Q: What is the target?

A: It is an antibiotic biosynthesis monooxygenase from Bacteroidota, or possibly one domain of it.

Q: Its sequence is: MLIRIVRMTFVAEQVPAFLELFRQSEHRIRQQPGCRHLELWQDADNPATYCTHSHWDDAAALDAYRKSALFGEVWPATKRLFAAPPVAFSVTQVL

The starting design, an 85-residue minibinder, is: NKKKKRKKAEKLIDKMIDFLFDYEMGQMKKSDEEIDKELDKLVDESEAFIQELRKEGDNDVSPENFKRLEVFAAALNEIREERRQ

Predicted structure:
Amino acid sequence: MLIRIVRMTFVAEQVPAFLELFRQSEHRIRQQPGCRHLELWQDADNPATYCTHSHWDDAAALDAYRKSALFGEVWPATKRLFAAPPVAFSVTQVL
Amino acid sequence: NKKKKRKKAEKLIDKMIDFLFDYEMGQMKKSDEEIDKELDKLVDESEAFIQELRKEGDNDVSPENFKRLEVFAAALNEIREERRQ
């Protein structure tokens, strides 16, 4: 199980556009081979900052998603909305 | 003129986001030397353009895109400085 966190900060006026993009895309992302979980979190203090929290069977499954046509469609549309650089990392559960 | 500078700003922002995206998301077909060379070029180009815009003191680019130029250039420079250690 690989856990992927992506933290994004948007231009405030573009938050509705991001939320709509995510709503349109989330079911297709959940259907990707090896995707086991997908959530969207909002930063408690900064309403323009969001995190996706996803679970993947392994690094190969995540890598296949990142190379997919779906990712190539969704990510460019998302990054146009950024006010700050994204932060992304992958972890495994220890305890 | 304004139209030319606006297009340059948008193109440069797109390049900076693409680098940041590929760097963060594992665009790993490049050597460290190639990454550092591309990063140096991008930081230098963005900083030069930002200084050009400040010197002119008008609305050749939107305030939003000027802020994005500054934020993304700073982020690239932080990566460059960290890699030089």

Where do they meet?

A: The site centres on a target loop running from Phe82 through Ala83, Ala84 and Pro85 to Pro86. Nearby target helices supply Trp75 and the positively charged Arg66, Lys79 and Arg80, while strands supply Arg4, Val6 and Ala88. The binder faces this surface with helices 1 and 3. All structures and binding effects here are computed, not measured.

Q: How would you classify the effect of the binder edits Phe21→Tyr + Phe72→Asp on affinity: enhancing, neutral or detrimental?

A: Detrimental, by prediction. In the starting design, Phe21 on helix 1 rests against the target's Trp75, and Phe72 on helix 3 covers the target loop from Phe82 to Pro85. The variant has no reliable pose. A charged aspartate probably suits that nonpolar patch poorly, though the tyrosine may also contribute.

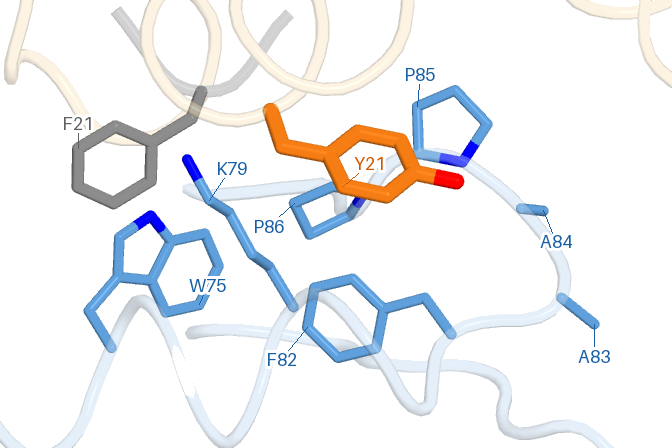
Phe21→Tyr near target Trp75, Lys79 and Pro86, with the old side chain gray, the new one orange and target residues blue. Dashes in these pictures mark polar contacts in a single prediction; the discussion ignores those that don't recur across predictions.

Q: What happens to affinity when Met25→Ile + Ala75→Ile is introduced?

A: Predicted affinity falls. Met25 on helix 1 lies against target Arg4 and Ala88, and the binder's Ala75 on helix 3 touches target Pro85. The variant cannot be placed with confidence, but branched isoleucine may fit badly where a flexible or small side chain sits.

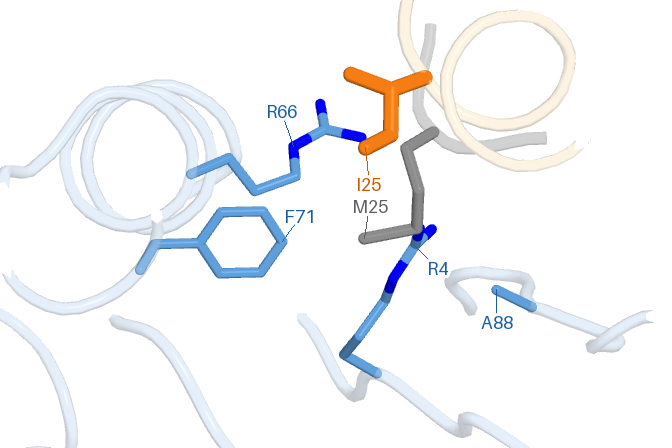
Met25→Ile, overlaid on the earlier pose, with target Arg4, Arg66, Phe71 and Ala88.

Q: Does Phe21→Arg + Glu24→Ser + Phe72→Met disrupt association with the target?

A: Yes, severely, according to the prediction. Both aromatic rings go, along with a helix 1 glutamate that only grazes target Pro86 and Ala88. No dependable arrangement emerges, and losing the rings' broad nonpolar surfaces is a plausible cause.

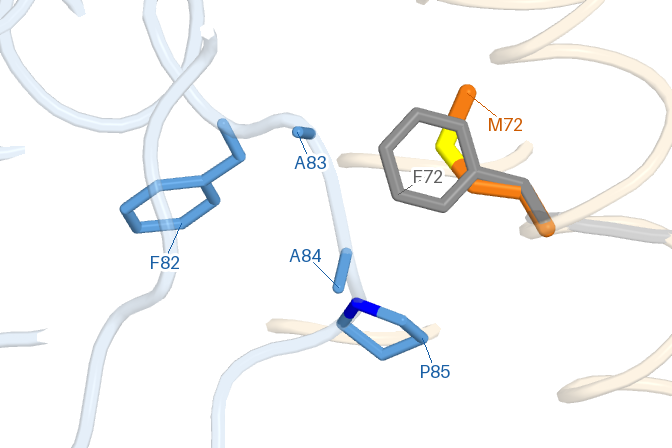
Phe72→Met, overlaid on the earlier pose, with target Phe82 through Pro85.

Q: Is Arg68→Trp + Phe72→Lys enhancing, neutral or detrimental?

A: It is predicted to be strongly detrimental. Arg68 on helix 3 hydrogen-bonds to the backbone of target Arg80 and Phe82. The new contacts are uncertain, but tryptophan is unlikely to reproduce those bonds, and lysine would bring charge to the patch that Phe72 covers.

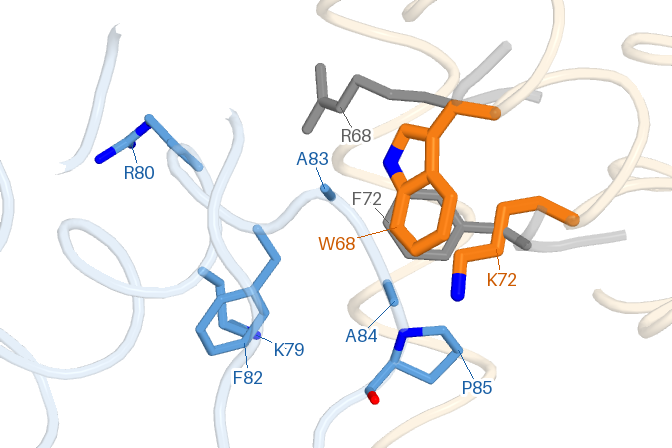
Arg68→Trp + Phe72→Lys with target Arg80 and Phe82 through Pro85.

Q: How does affinity respond to Phe21→Lys + Arg68→His + Phe72→Glu?

A: Computed affinity falls sharply, and no trustworthy pose remains. The rings facing target Trp75 and the loop both become charged groups, and histidine may be too short to reach the target backbone as arginine does. These effects cannot be separated.

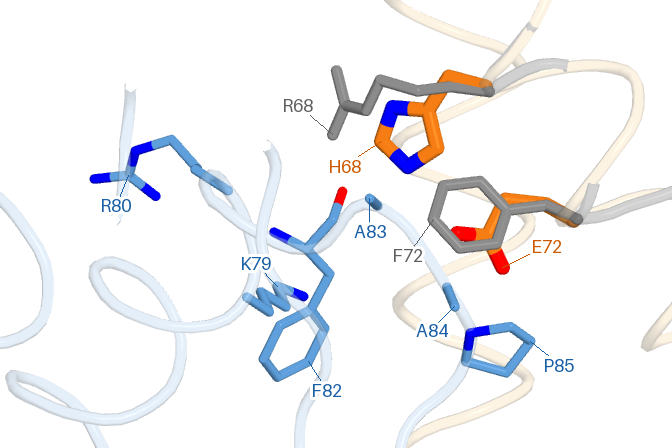
Arg68→His + Phe72→Glu, overlaid on the earlier pose, with target Arg80 and Phe82 through Pro85.

Q: Does Glu24→Trp + Phe72→Tyr disrupt association?

A: Yes, modelled association weakens, and the binder's placement is unresolved. Tyrosine keeps the ring, but its hydroxyl may be awkward to bury against the target loop. Alternatively, tryptophan may crowd target Pro86 and Ala88, which Glu24 merely brushes.

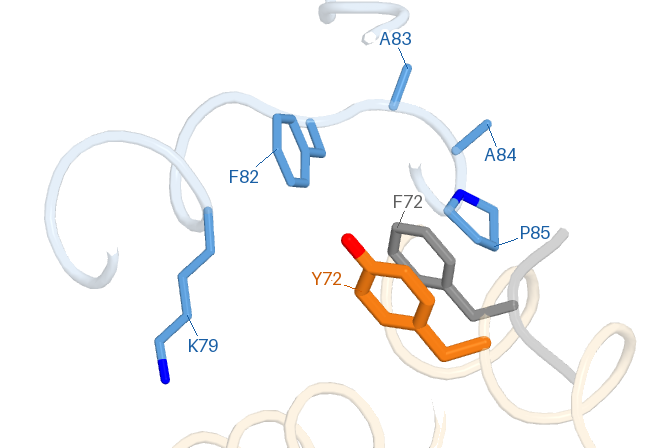
Phe72→Tyr with target Lys79 and Phe82 through Pro85.

Q: How would you classify Asp18→Trp + Phe21→Met + Arg68→Asp?

A: As detrimental to predicted affinity. Asp18 on helix 1 forms a salt bridge with target Lys79. This round removes that acid, the ring against target Trp75 and the arginine that bonds to the target backbone. Without a credible pose, any of these could be responsible.

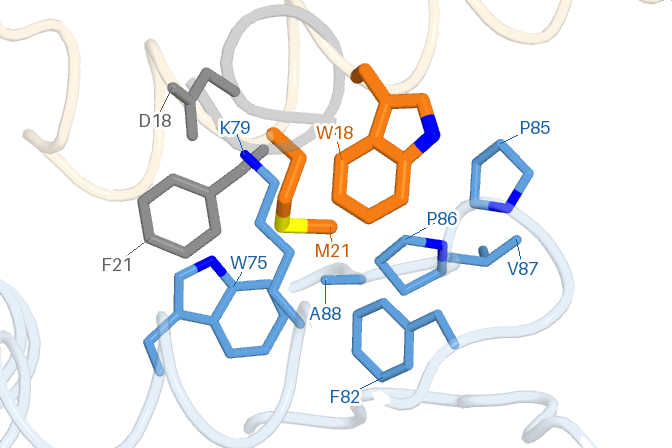
Asp18→Trp + Phe21→Met with target Trp75, Lys79, Phe82 and Pro86.

Q: What happens to affinity with Asp14→Gln + Ile17→Asp + Asp18→Trp?

A: It is expected to fall. These helix 1 residues all face target Lys79: Asp14 skims it, Ile17 leans on it and Asp18 pairs with its charge. The variant's geometry is unclear, but an acid at position 17 apparently cannot make up for what is removed. The starting design is still the running best.

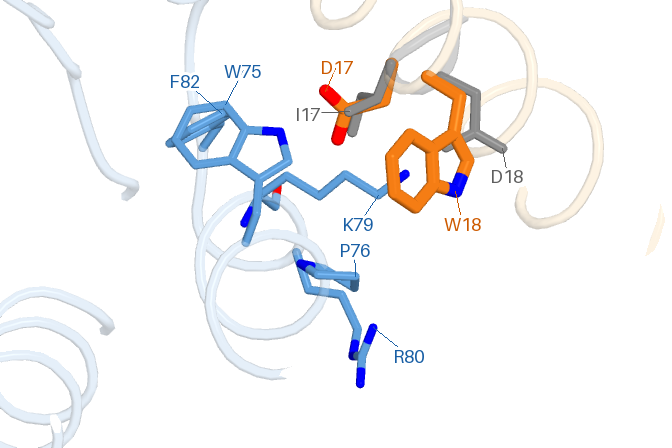
Ile17→Asp + Asp18→Trp, overlaid on the earlier pose, with target Trp75, Lys79, Arg80 and Phe82.

Q: Does Phe21→Asn + Phe72→Val disrupt association?

A: Yes, the predicted disruption is large, with no convincing bound arrangement. Valine is nonpolar but probably too small to span the target loop as Phe72 does. Asparagine also replaces the ring beside target Trp75, so neither edit alone can be blamed.

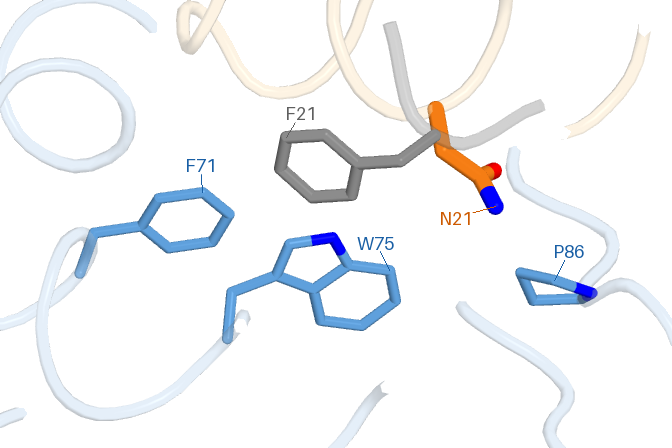
Phe21→Asn with target Phe71, Trp75 and Pro86.

Q: Is Phe21→Ser + Arg84→Lys enhancing, neutral or detrimental?

A: Strongly enhancing, by prediction, and this becomes the running best. Where Phe21 touches target Trp75, Ser21 meets Trp75, Lys79 and Pro86. The binder shifts: its Asp22 gains a salt bridge with target Lys79, Glu24 settles against target Pro86, and Met25 reaches target Val6. The smaller side chain probably lets helix 1 seat more closely. Binder position 84, on helix 3, makes no lasting contact before or after, so serine is the likelier cause, though it is not tested alone.

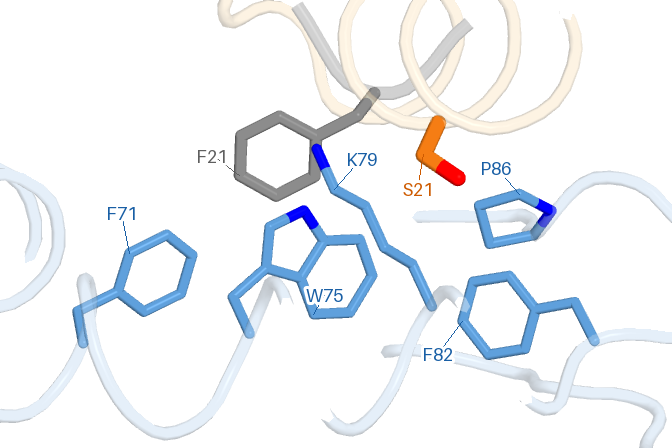
Phe21→Ser with target Trp75, Lys79 and Pro86.

Q: What happens to affinity when Ser21→Phe + Gln27→Lys is introduced into that design?

A: Predicted affinity drops steeply, and the pose becomes uncertain. Restoring the ring may undo the close seating at target Trp75, Lys79 and Pro86. Gln27, in a binder loop, lies against target Arg66 and Phe71, so a lysine there could also be repelled by the arginine.

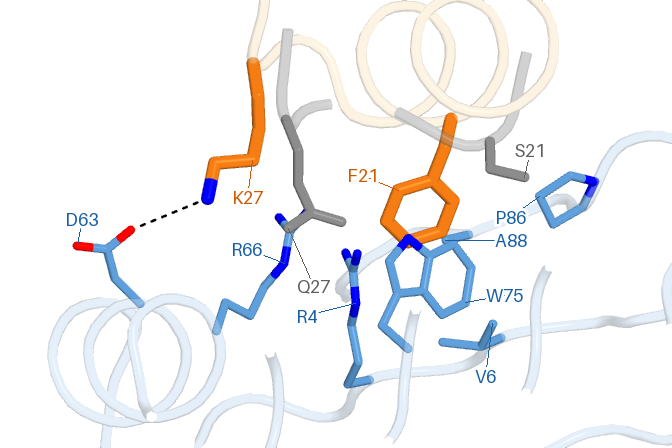
Ser21→Phe + Gln27→Lys with target Arg66, Trp75 and Pro86.

Q: Does Asp14→Pro + Val71→Ile disrupt association?

A: No, modelled association is essentially unaffected. Position 14 has no stable contact either way, and isoleucine on helix 3 touches target Ala84 just as valine does. Glu24 gains contact with target Val87 and a hydrogen bond to the backbone of target Ala88, and Met25 meets target Phe71, but Ile17 leaves target Lys79. These changes may offset one another, and the edits are not kept.

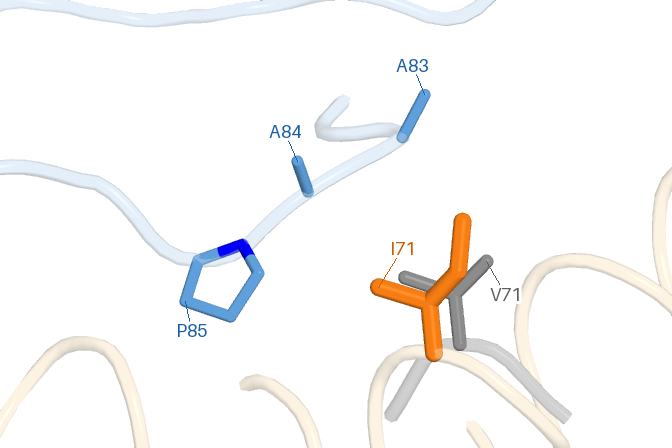
Val71→Ile with target Ala83, Ala84 and Pro85.

Q: How would you classify Asp14→Glu + Glu24→Ala?

A: As neutral in the prediction, so the running best stands. Position 14 still has no steady partner, and Ala24 touches target Pro86 as the glutamate does. That contact seems to need neither a long side chain nor a charge.

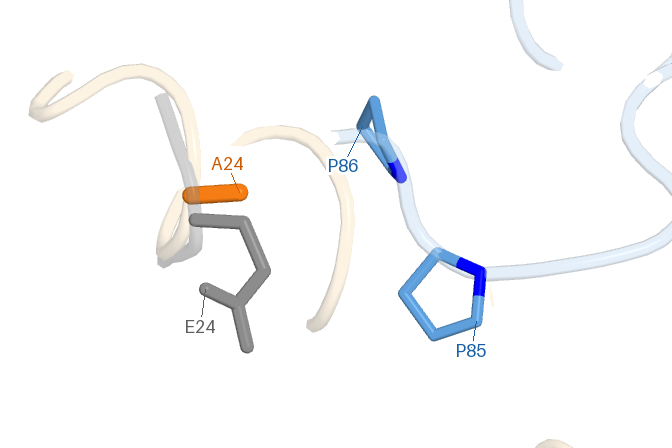
Glu24→Ala with target Pro85 and Pro86.

Q: How does affinity respond to Asp22→Glu + Glu24→Ala + Lys30→Leu?

A: Computed affinity rises, and all three edits enter the running best. Position 22 loses its salt bridge with target Lys79, Ala24 stays on target Pro86, and loop position 30 has no persistent contact before or after. Elsewhere, the binder's Ala75 gains contact with target Pro85, while Gln27 loses target Phe71. The contacts do not readily explain the improvement.

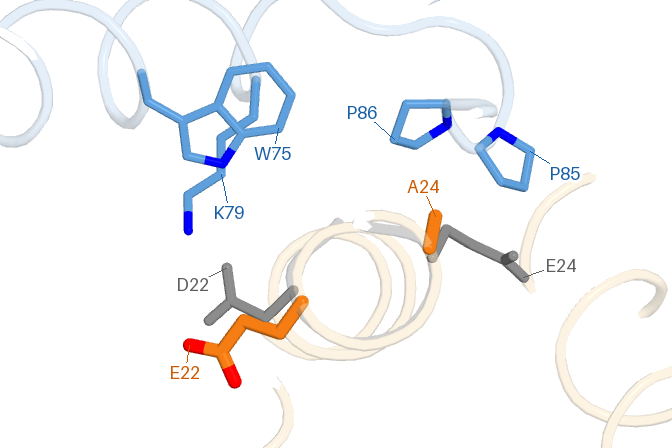
Asp22→Glu + Glu24→Ala with target Trp75, Lys79, Pro85 and Pro86.

Q: Does Asp18→Tyr + Leu20→Val + Met25→Ser disrupt association?

A: Yes, predicted association is far weaker. Tyr18 touches target Lys79 but cannot form aspartate's salt bridge. Val20 keeps leucine's contact with target Pro85, although the binder's Ala75 loses its own. Ser25 retains the backbone hydrogen bonds to target Arg4 and Arg66 but gives up methionine's packing against target Val6, Trp75 and Ala88. The lost charge pair and nonpolar contacts may both matter.

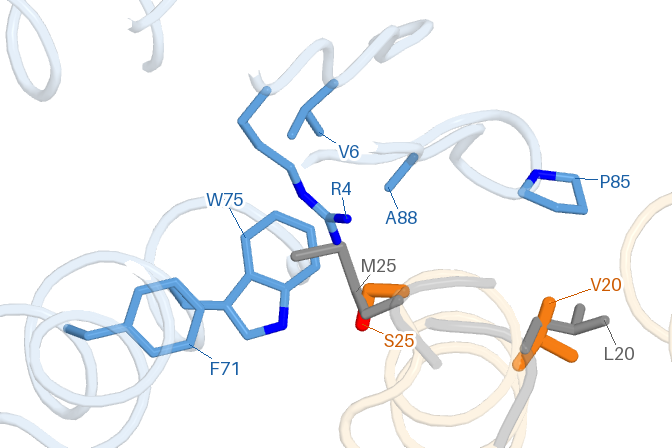
Leu20→Val + Met25→Ser with target Arg4, Val6, Trp75, Pro85 and Ala88.

Q: Is Leu20→Met + Ser21→Phe enhancing, neutral or detrimental?

A: It is computed to be strongly detrimental. In the running best, Leu20 and Ser21 sit against target Pro85 and Pro86 respectively, whereas the variant has no well-defined placement. Phenylalanine again fares badly, now with a different companion edit, which strengthens the inference that its bulk obstructs this pose.

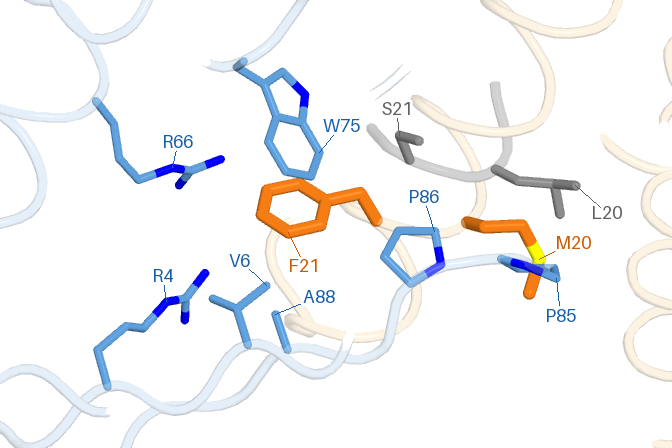
Leu20→Met + Ser21→Phe with target Trp75, Pro85 and Pro86.

Q: What happens to affinity with Ile17→Tyr + Arg68→Asp?

A: It is predicted to fall a long way. In the running best, Ile17 contacts target Phe82, while Arg68 lies against target Val11 and bonds to the backbone of target Arg80 and Phe82. No reliable pose is available, but aspartate cannot donate those hydrogen bonds, and tyrosine may be too large for isoleucine's space.

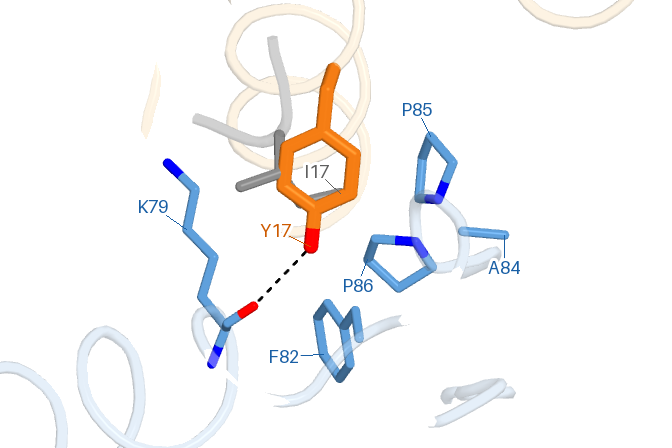
Ile17→Tyr with target Lys79, Phe82 and Pro85.

Q: Does Tyr23→Arg + Gln27→Glu disrupt association?

A: No, association is predicted to improve, and both edits join the running best. Gln27 simply touches target Arg66, whereas the similarly sized glutamate forms a salt bridge with it. Position 23 on helix 1 has no consistent contact in either form, and the binder's Ala75 loses target Pro85. The new charge pair is a plausible explanation, though Arg23 may contribute indirectly.

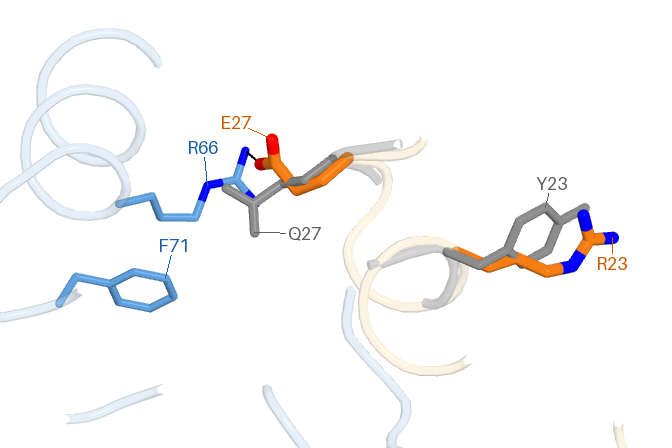
Tyr23→Arg + Gln27→Glu with target Arg66 and Phe71.

Q: How would you classify Arg68→Tyr + Ala75→Leu?

A: As strongly detrimental to modelled affinity, with the pose left in doubt. Tyrosine probably cannot match arginine's combination of touching target Val11 and bonding to the backbone of target Arg80 and Phe82. The binder's Ala75 only just reaches target Pro85, yet leucine may still be too bulky there.

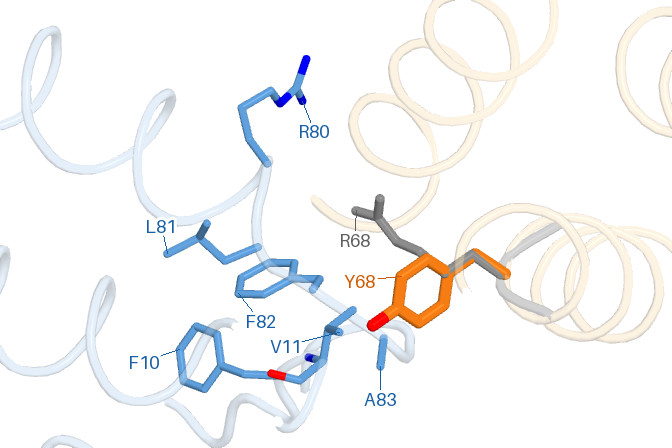
Arg68→Tyr, overlaid on the earlier pose, with target Val11, Arg80 and Phe82.

Q: Which design is best overall?

A: The one carrying Phe21→Ser + Asp22→Glu + Tyr23→Arg + Glu24→Ala + Gln27→Glu + Lys30→Leu + Arg84→Lys. It is predicted to bind far better than the start, and its interface is modelled with confidence.

Its sequence is: NKKKKRKKAEKLIDKMIDFLSERAMGEMKLSDEEIDKELDKLVDESEAFIQELRKEGDNDVSPENFKRLEVFAAALNEIREERKQ

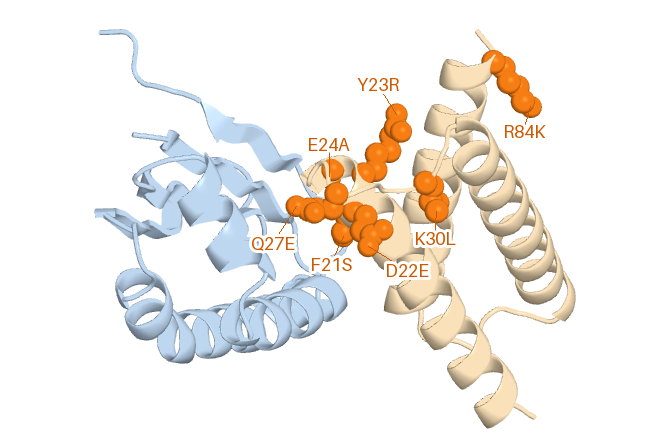
The whole final complex, with the target pale blue, the binder pale orange and side chains that differ from the start as orange spheres.

Q: What does this target want from a binder?

A: On binder helix 3, the predictions favor phenylalanine at 72 to cover the target loop from Phe82 to Pro85, and arginine at 68 to bond to the backbone of target Arg80 and Phe82. On helix 1, they favor nonpolar Ile17 against target Lys79, Leu20 against target Pro85, and a long, flexible Met25 reaching target Val6 and Trp75. Beside target Pro86, a small serine suits position 21, and alanine suffices at 24.

They also favor acids facing the target's positive charges. In the final model, binder Asp14 pairs with target Arg80, Asp18 with target Lys79 and Arg80, and Glu27 with target Arg66, although position 14 appears tolerant of change.

The predictions discourage replacing binder Arg68, Phe72, Asp18 or Met25, restoring phenylalanine at 21, enlarging Ala75 or putting lysine at 27. Since every round combines edits, these preferences are inferred from recurring patterns and modelled contacts.